# Shaping a minibinder against alpha-ribazole phosphatase

Our target is alpha-ribazole phosphatase from Variovorax.

Target sequence: MKLLLVRHARTTAIDGYCYGRTDVSVLPEVTRAVAESVAPLLPEGVPLTCSPLSRCSDLARSITELRPDLRVLQTDPRIAEMDLGDWETQLWSAIDPAELDAWTRDFAETRAGRSGESTRQFLLRVGEAFDTWRAGGRDAVWITHAGVIRAAWLLRDGIRAIERSDQWPAQPIAFGECVTIEV

Starting binder sequence: MTFIEILDELYEIAKRLSDRNPSFFERMERRYISIRNSYENSGDSENDEDLDFLTRKLKEIQELLRSGSPDDDDDIEHKVQELMIILIFR

A model of the two together, with the target as the first chain:
Amino acid sequence: MKLLLVRHARTTAIDGYCYGRTDVSVLPEVTRAVAESVAPLLPEGVPLTCSPLSRCSDLARSITELRPDLRVLQTDPRIAEMDLGDWETQLWSAIDPAELDAWTRDFAETRAGRSGESTRQFLLRVGEAFDTWRAGGRDAVWITHAGVIRAAWLLRDGIRAIERSDQWPAQPIAFGECVTIEV
Amino acid sequence: MTFIEILDELYEIAKRLSDRNPSFFERMERRYISIRNSYENSGDSENDEDLDFLTRKLKEIQELLRSGSPDDDDDIEHKVQELMIILIFR
């Protein structure tokens, strides 16, 4: 059983911009280009779920215009990007180094940006979406974010919690990349 | 520069600071080893659209290291950490 995860296209955010829950857009022509590249790669007639953030939902709509056999079953907030709290909309370079250090020293429990999600909270909600997919017993497509793809790698391997930041998967994921996991 | 070239350079910078801040180097080394092993096992793509920005930020760190005194080590450390976070999370 396969889950295909598509990372949204490059956004309009400036380089080094911190965003997770912030609804940053993608230029329509960039969305269309990624949809054209990704749509032929997707399996026939499978459910399509997307993050509610526009960078993902716009891509999902563009894909279904090219692949009407793919059903957009729903947006699912459990596969939205990590909430980075008070760091949202700052440049990473403007964030207090002491806060970044504290976050990486207690990566499991420290809430990003004080008010955001901890890694534990993030893995918990992505894990719920993953368990729902597994219980459904069919191949699926998620239009989602890099953090969710990394969480899905951990969940594929049976890892539902981590303690240290060096356990977080760091393999690069290109904008518009399609990643396959199999269970 | 490629993702791996940037990563290897960040590790070398952390290693140059290791005598003055061994705990920083230990954290960077664990992260470097984890990323390097993940990359080698996956045969990962070199196509990351952020690489020009990251290359420019790496060059800024290298300039500080070349011209800075030991008093700049905390700033260099934080810039290395920032860049590692961007490489990994965004």
């Amino acid at each position: 059983m396969k889950l295909l995860l598509v990372r949204h296209a490059r956004t309009t955010a400036i380089d080094g911009y911190c965003y997770g829950r912030t609804d940053v857009s993608v230029l329509p022509e960039v969305t269309r280009a990624v949809a054209e590249s990704v749509a032929p790669l997707l399996p026939e007639g499978v459910p399509l779920t997307c993050s509610p953030l526009s960078r993902c939902s716009d891509l999902a709509r563009s894909i279904t215009e090219l692949r009407p056999d793919l059903r957009v079953l729903q947006t699912d907030p459990r596969i939205a990007e990590m909430d980075l709290g008070d760091w949202e909309t700052q440049l990473w370079s403007a964030i207090d180094p002491a806060e970044l250090d504290a976050w990486t020293r207690d990566f499991a429990e420290t809430r990003a940006g004080r008010s955001g999600e901890s890694t534990r909270q993030f893995l918990l909600r992505v894990g719920e979406a993953f368990d729902t997919w597994r219980a459904g017993g069919r191949d699926a497509v998620w239009i989602t974010h890099a953090g969710v793809i990394r969480a899905a790698w951990l969940l594929r391997d049976g890892i539902r919690a981590i303690e240290r930041s060096d356990q977080w998967p760091a393999q690069p994921i290109a904008f518009g990349e399609c990643v396959t996991i199999e269970v | 520069m490629t993702f791996i070239e940037i990563l290897d350079e960040l590790y070398e910078i952390a290693k140059r600071l290791s005598d003055r801040n061994p705990s920083f180097f230990e954290r960077m080394e664990r992260r470097y080893i984890s990323i390097r092993n993940s990359y080698e096992n996956s045969g990962d793509s070199e196509n990351d659209e952020d690489l020009d920005f990251l290359t420019r930020k790496l060059k800024e760190i290298q300039e500080l290291l070349r011209s800075g005194s030991p008093d700049d080590d905390d700033d260099i450390e934080h810039k290395v950490q920032e860049l590692m976070i961007i490489l990994i999370f965004r």

All the structures and outcomes here are computed predictions, not measurements, and real binding may differ.

## Around the target's Ala170 and Pro172

We begin with Ile88Tyr. The binder's Ile88, in helix 4, rests against target Ala170, and its backbone hydrogen-bonds to target Arg150. Predicted binding is far weaker. The binder can no longer be placed with confidence, so we can only suspect that the ring is too bulky here.

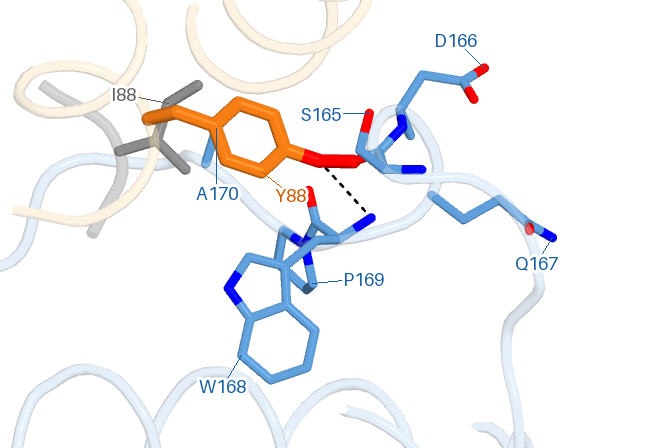
Ile88Tyr beside target Trp168 and Ala170, with the old side chain gray, the new one orange and target residues blue. Each close-up shows one of several predicted models, with close polar atoms joined by dashes; a bond that most other predictions lack is treated as absent in the text.

Next comes Arg27His/Ser38Ala, in helix 2. Arg27 forms a salt bridge with target Asp101, while Ser38 grazes target Gln171. Predicted affinity is essentially unchanged. His27 loses the bridge and Ala38 settles against target Ala170 and Gln171, so a loss and a gain may cancel.

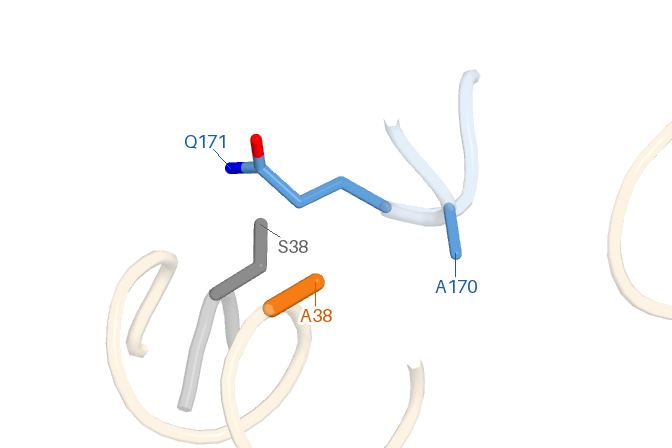
Ser38Ala next to target Ala170 and Gln171.

What about Phe3Tyr, where the original ring in helix 1 leans on target Pro172? It scores about level with the working design, still our starting sequence. The tyrosine finds no lasting partner, suggesting that this contact is dispensable.

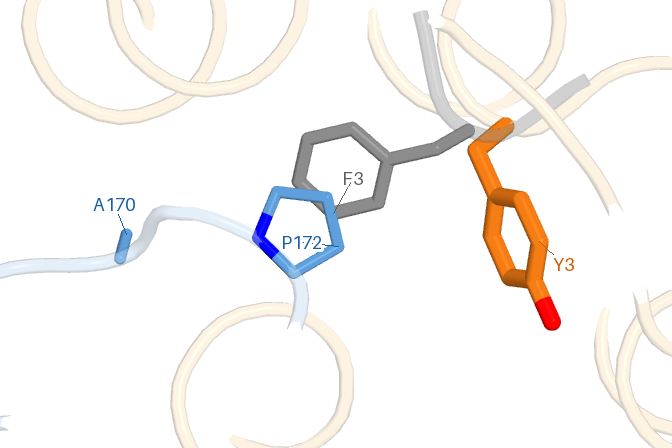
Phe3Tyr with target Ala170 and Pro172.

## The target's Gly16 and Trp92

Phe53Tyr/Glu82Met changes two helices. Phe53 lies on target Asp15 and Gly16; Glu82 meets target Trp92 and Ser93, hydrogen-bonding to the latter's backbone. Predicted binding stays about the same. Both replacements keep the packing, and Met82 trades the hydrogen bond for contact with target Leu100, perhaps an even exchange.

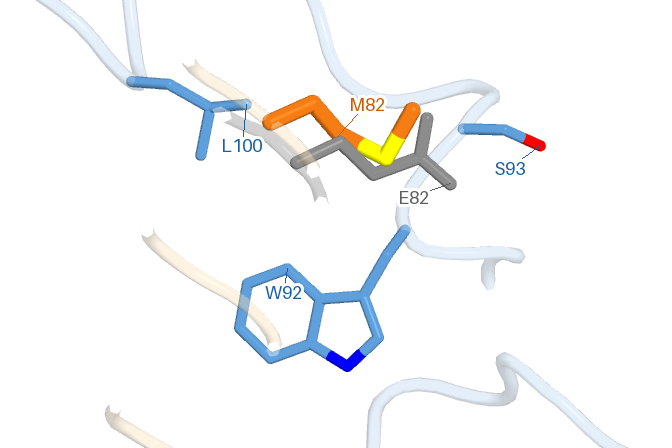
Glu82Met among target Trp92, Ser93 and Leu100.

Now take Ser34Tyr/Arg90Phe. Ser34 hydrogen-bonds to the backbone of target Asp166, and the binder's terminal Arg90 brushes target Arg7. The pair is inferior by the score. Phe90 reaches target Gly16 and Trp92, but the binder shifts and Tyr34 has no stable contact. Losing that hydrogen bond may contribute, though either substitution could be responsible.

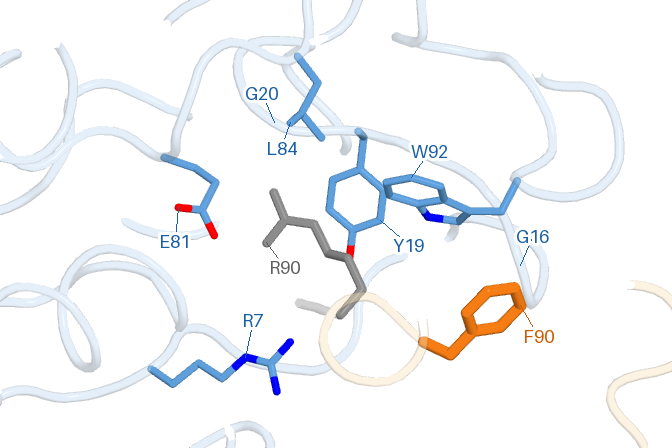
Arg90Phe with target residues including Arg7, Gly16 and Trp92.

## Helices 2 and 4 of the binder

Ser34Asn replaces the same serine, with its bond to the target's Asp166 backbone. Predicted affinity increases, and this becomes the working design. Asn34 bonds to the backbones of both Asp166 and Trp168 on the target; its amide plausibly spans two sites that a short hydroxyl cannot. The gain comes even though binder Arg27 loses its salt bridge.

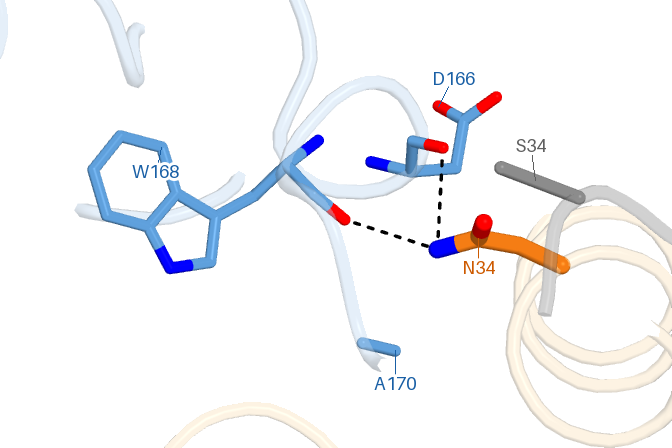
Ser34Asn alongside target Asp166, Trp168 and Ala170.

On that background we have Ser38Leu/Ile86Met. Ser38 now sits against target Ala170 and Gln171, and Ile86 against target Trp92. This trial scores below the working design. The binder docks differently, with Leu38 on target Pro172 and Met86 on target Leu100. Leucine may need too much room, but its effect is not isolated.

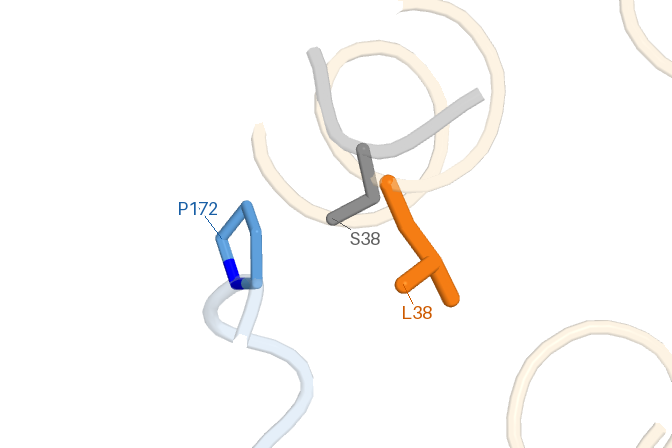
Ser38Leu near target Pro172, with the old binder overlaid on the new pose.

Gln81Tyr replaces a glutamine that only skims target Leu100, Asp101 and Thr104. Predicted binding is weaker. Yet the tyrosine packs against those residues and hydrogen-bonds to Thr104. Elsewhere, binder Asn34 loses its bond to target Trp168, so a local gain may carry a distant cost.

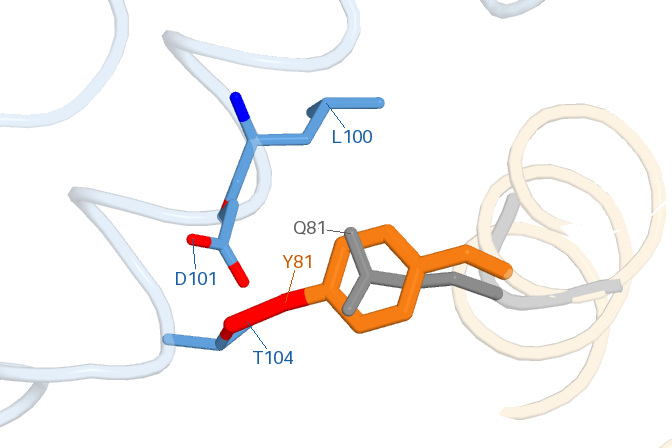
Gln81Tyr facing target Leu100, Asp101 and Thr104.

Consider Ile35Phe/Asp50Asn. Ile35 lightly touches target Ala170, while Asp50, in helix 3, forms a salt bridge with target Arg10 near the like-charged target Asp15. Predicted affinity decreases sharply. Phe35 spreads over target Ala170, Gln171 and Pro172, but neutral Asn50 cannot keep the bridge. The missing charge, crowding by the ring, or both could explain it.

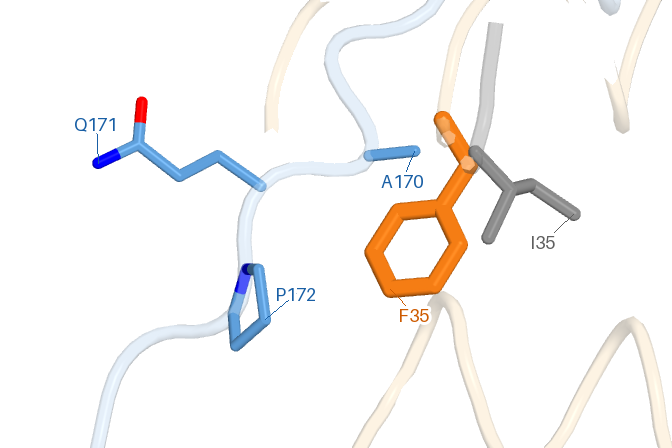
Ile35Phe beside target Ala170, Gln171 and Pro172.

## The binder's C-terminus

In Ile88Arg/Phe89Met, the original isoleucine contacts target Trp168 and Ala170, and the phenylalanine nestles among target Trp103, Phe107 and Trp168. The result is far inferior by the score. Arg88 keeps its neighbors and adds a backbone bond to target Arg150, while Met89 leaves the aromatic cluster for target Trp92. Vacating that cluster is a likely cost, although the arginine may also hurt.

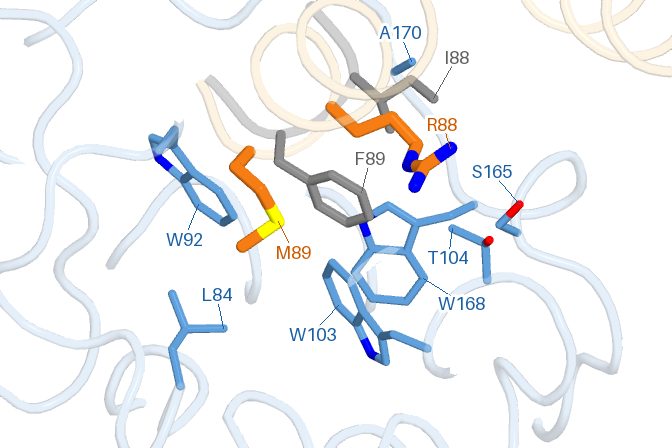
Ile88Arg/Phe89Met amid target Trp92, Trp103, Trp168 and Ala170.

Asn47Tyr/Arg90His pairs two loop positions. Asn47 has no regular target partner, whereas the backbone of Arg90 now hydrogen-bonds to target Arg7 and Arg150. Here predicted binding is weaker. Tyr47 remains unengaged and His90 only grazes those arginines, which points tentatively to a loosened terminus.

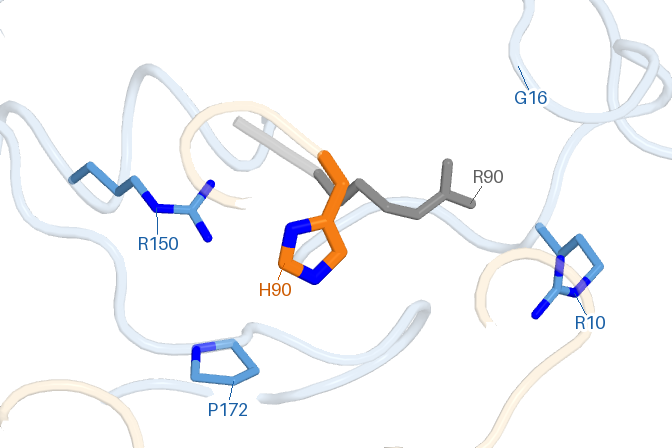
Arg90His with target Arg10, Gly16, Arg150 and Pro172.

## The target's Arg10 and its prolines

Asp50Glu lengthens the acid that pairs with target Arg10. Predicted affinity decreases. Glu50 holds no steady contact with the target despite keeping the charge, so this bridge seems to depend on aspartate's geometry too.

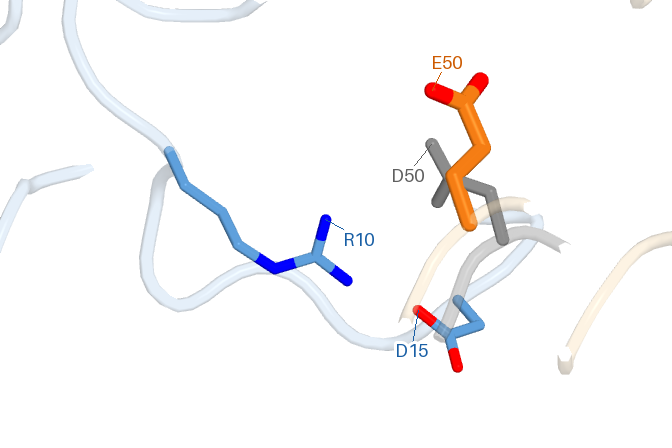
Asp50Glu near target Arg10 and Asp15.

With His78Leu, we alter a helix 4 residue lying against target Pro97. It scores below the working design. Leucine still touches that proline, and the small rearrangements elsewhere offer no clear explanation.

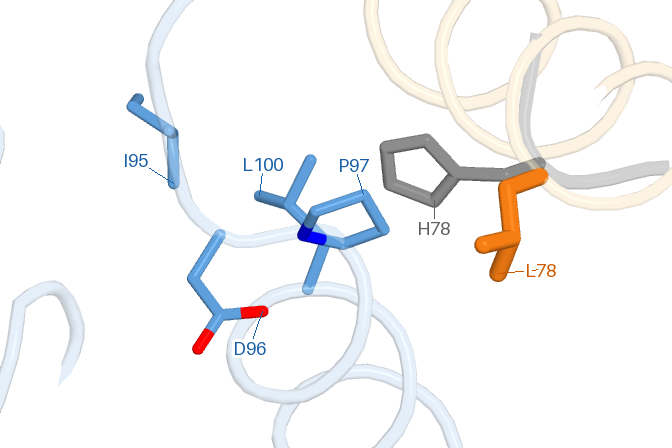
His78Leu beside target Ile95, Asp96, Pro97 and Leu100.

Tyr39Val removes a helix 2 ring that rests on target Pro172. By the score, the variant is inferior. Valine merely brushes target Gln171, and binder Asn34 loses its bond to target Trp168. The ring's reach may help hold this helix in position.

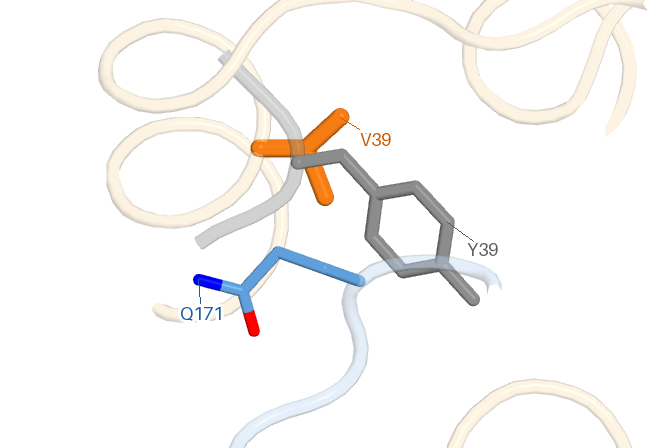
Tyr39Val near target Gln171, with the old binder superimposed on the new pose.

## The target's Leu100 helix and Arg10 loop

We turn to Ile85Phe/Arg90Lys. Ile85 contacts target Trp92 and Leu100, and Arg90 has its backbone bonds to target Arg7 and Arg150. Predicted binding is much weaker. Phe85 lies against target Leu100, Trp103 and Thr104, while Lys90 retains only the Arg150 bond. An oversized ring or a less secure terminus could be responsible.

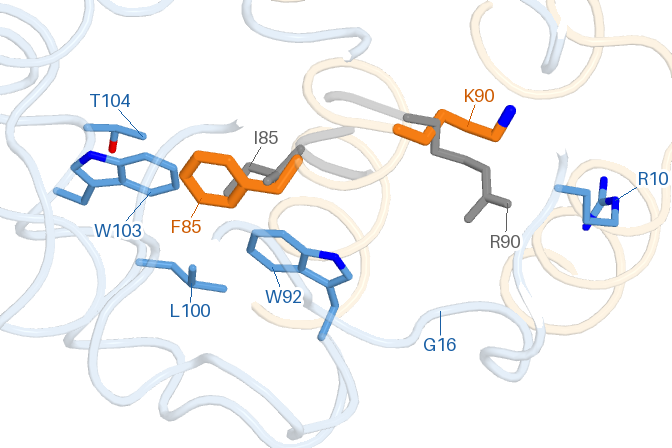
Ile85Phe/Arg90Lys with target residues including Trp92, Leu100, Trp103 and Thr104.

Glu49Asp shortens a helix 3 acid that sits near the negative charge of target Asp15. The predicted affinity decreases. Asp49 packs against target Arg10, and binder Arg90 loses its backbone bond to target Arg7, so the cost may be indirect.

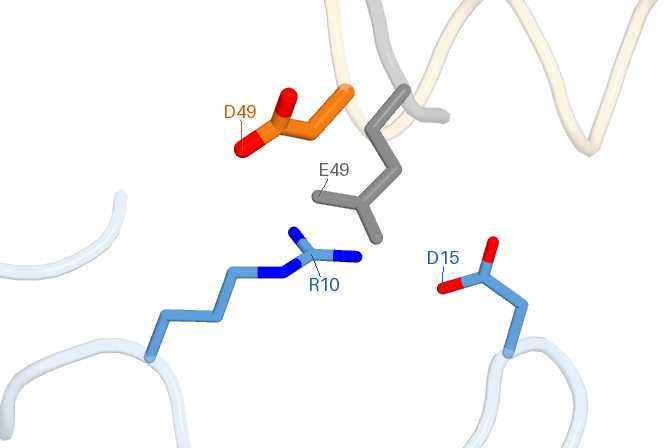
Glu49Asp alongside target Arg10 and Asp15.

Now consider Ser38Gly/Ile85Leu. Ser38 rests on target Ala170 and Gln171, and Ile85 on target Trp92 and Leu100. The pair is superior by the score and becomes the working design. Gly38 only skims the target loop, Leu85 keeps target Leu100, and binder Arg27 regains its bridge to target Asp101. Less bulk and different branching may let the helices seat better, but we cannot divide the credit.

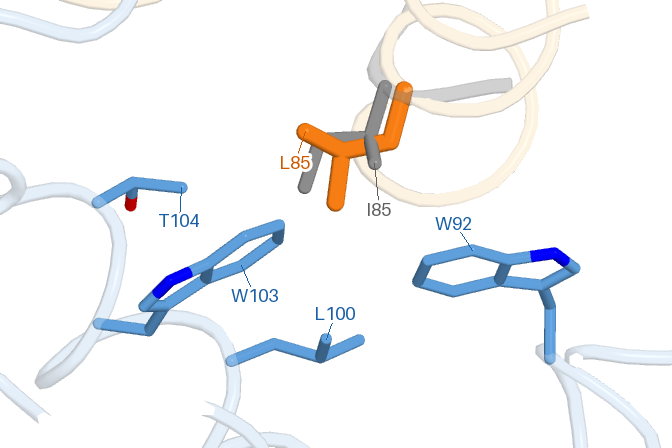
Ile85Leu among target Trp92, Leu100, Trp103 and Thr104.

## The whole interface

Our best design carries Ser34Asn/Ser38Gly/Ile85Leu. It scores far above the start, and its interface is predicted with confidence.

Final binder sequence: MTFIEILDELYEIAKRLSDRNPSFFERMERRYINIRNGYENSGDSENDEDLDFLTRKLKEIQELLRSGSPDDDDDIEHKVQELMLILIFR

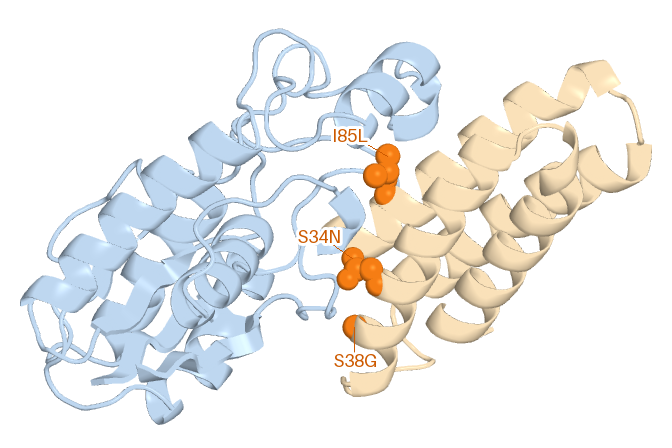
The final complex, with the target pale blue, the binder pale orange and the Ser34Asn/Ser38Gly/Ile85Leu changes as orange spheres.

So what does this target want? Along binder helix 2, the predictions favor asparagine at 34, bonding to the backbone of target Asp166 and Trp168; this is the only improvement traced to a single substitution. They also favor tyrosine at 39 against target Pro172, and probably a very small residue at 38. In helix 3, they prefer Glu49 and Asp50 facing target Arg10, each at its original length.

In helix 4, the modelled interface places His78 on target Pro97, Leu85 on target Leu100, Ile88 on target Trp168, and Phe89 in the target's aromatic cluster. Arg90 then ties the binder's terminus to target Arg7 through its backbone. The evidence for positions 85, 89 and 90 comes only from paired substitutions.

The predictions argue against trimming the binder's Tyr39, resizing those acids, or introducing tyrosine at 81 or 88. Less directly, they discourage new aromatic rings at 34, 35, 85 and 90. They favor side chains that fit and preserve the backbone hydrogen bonds over ones that simply touch more of the target.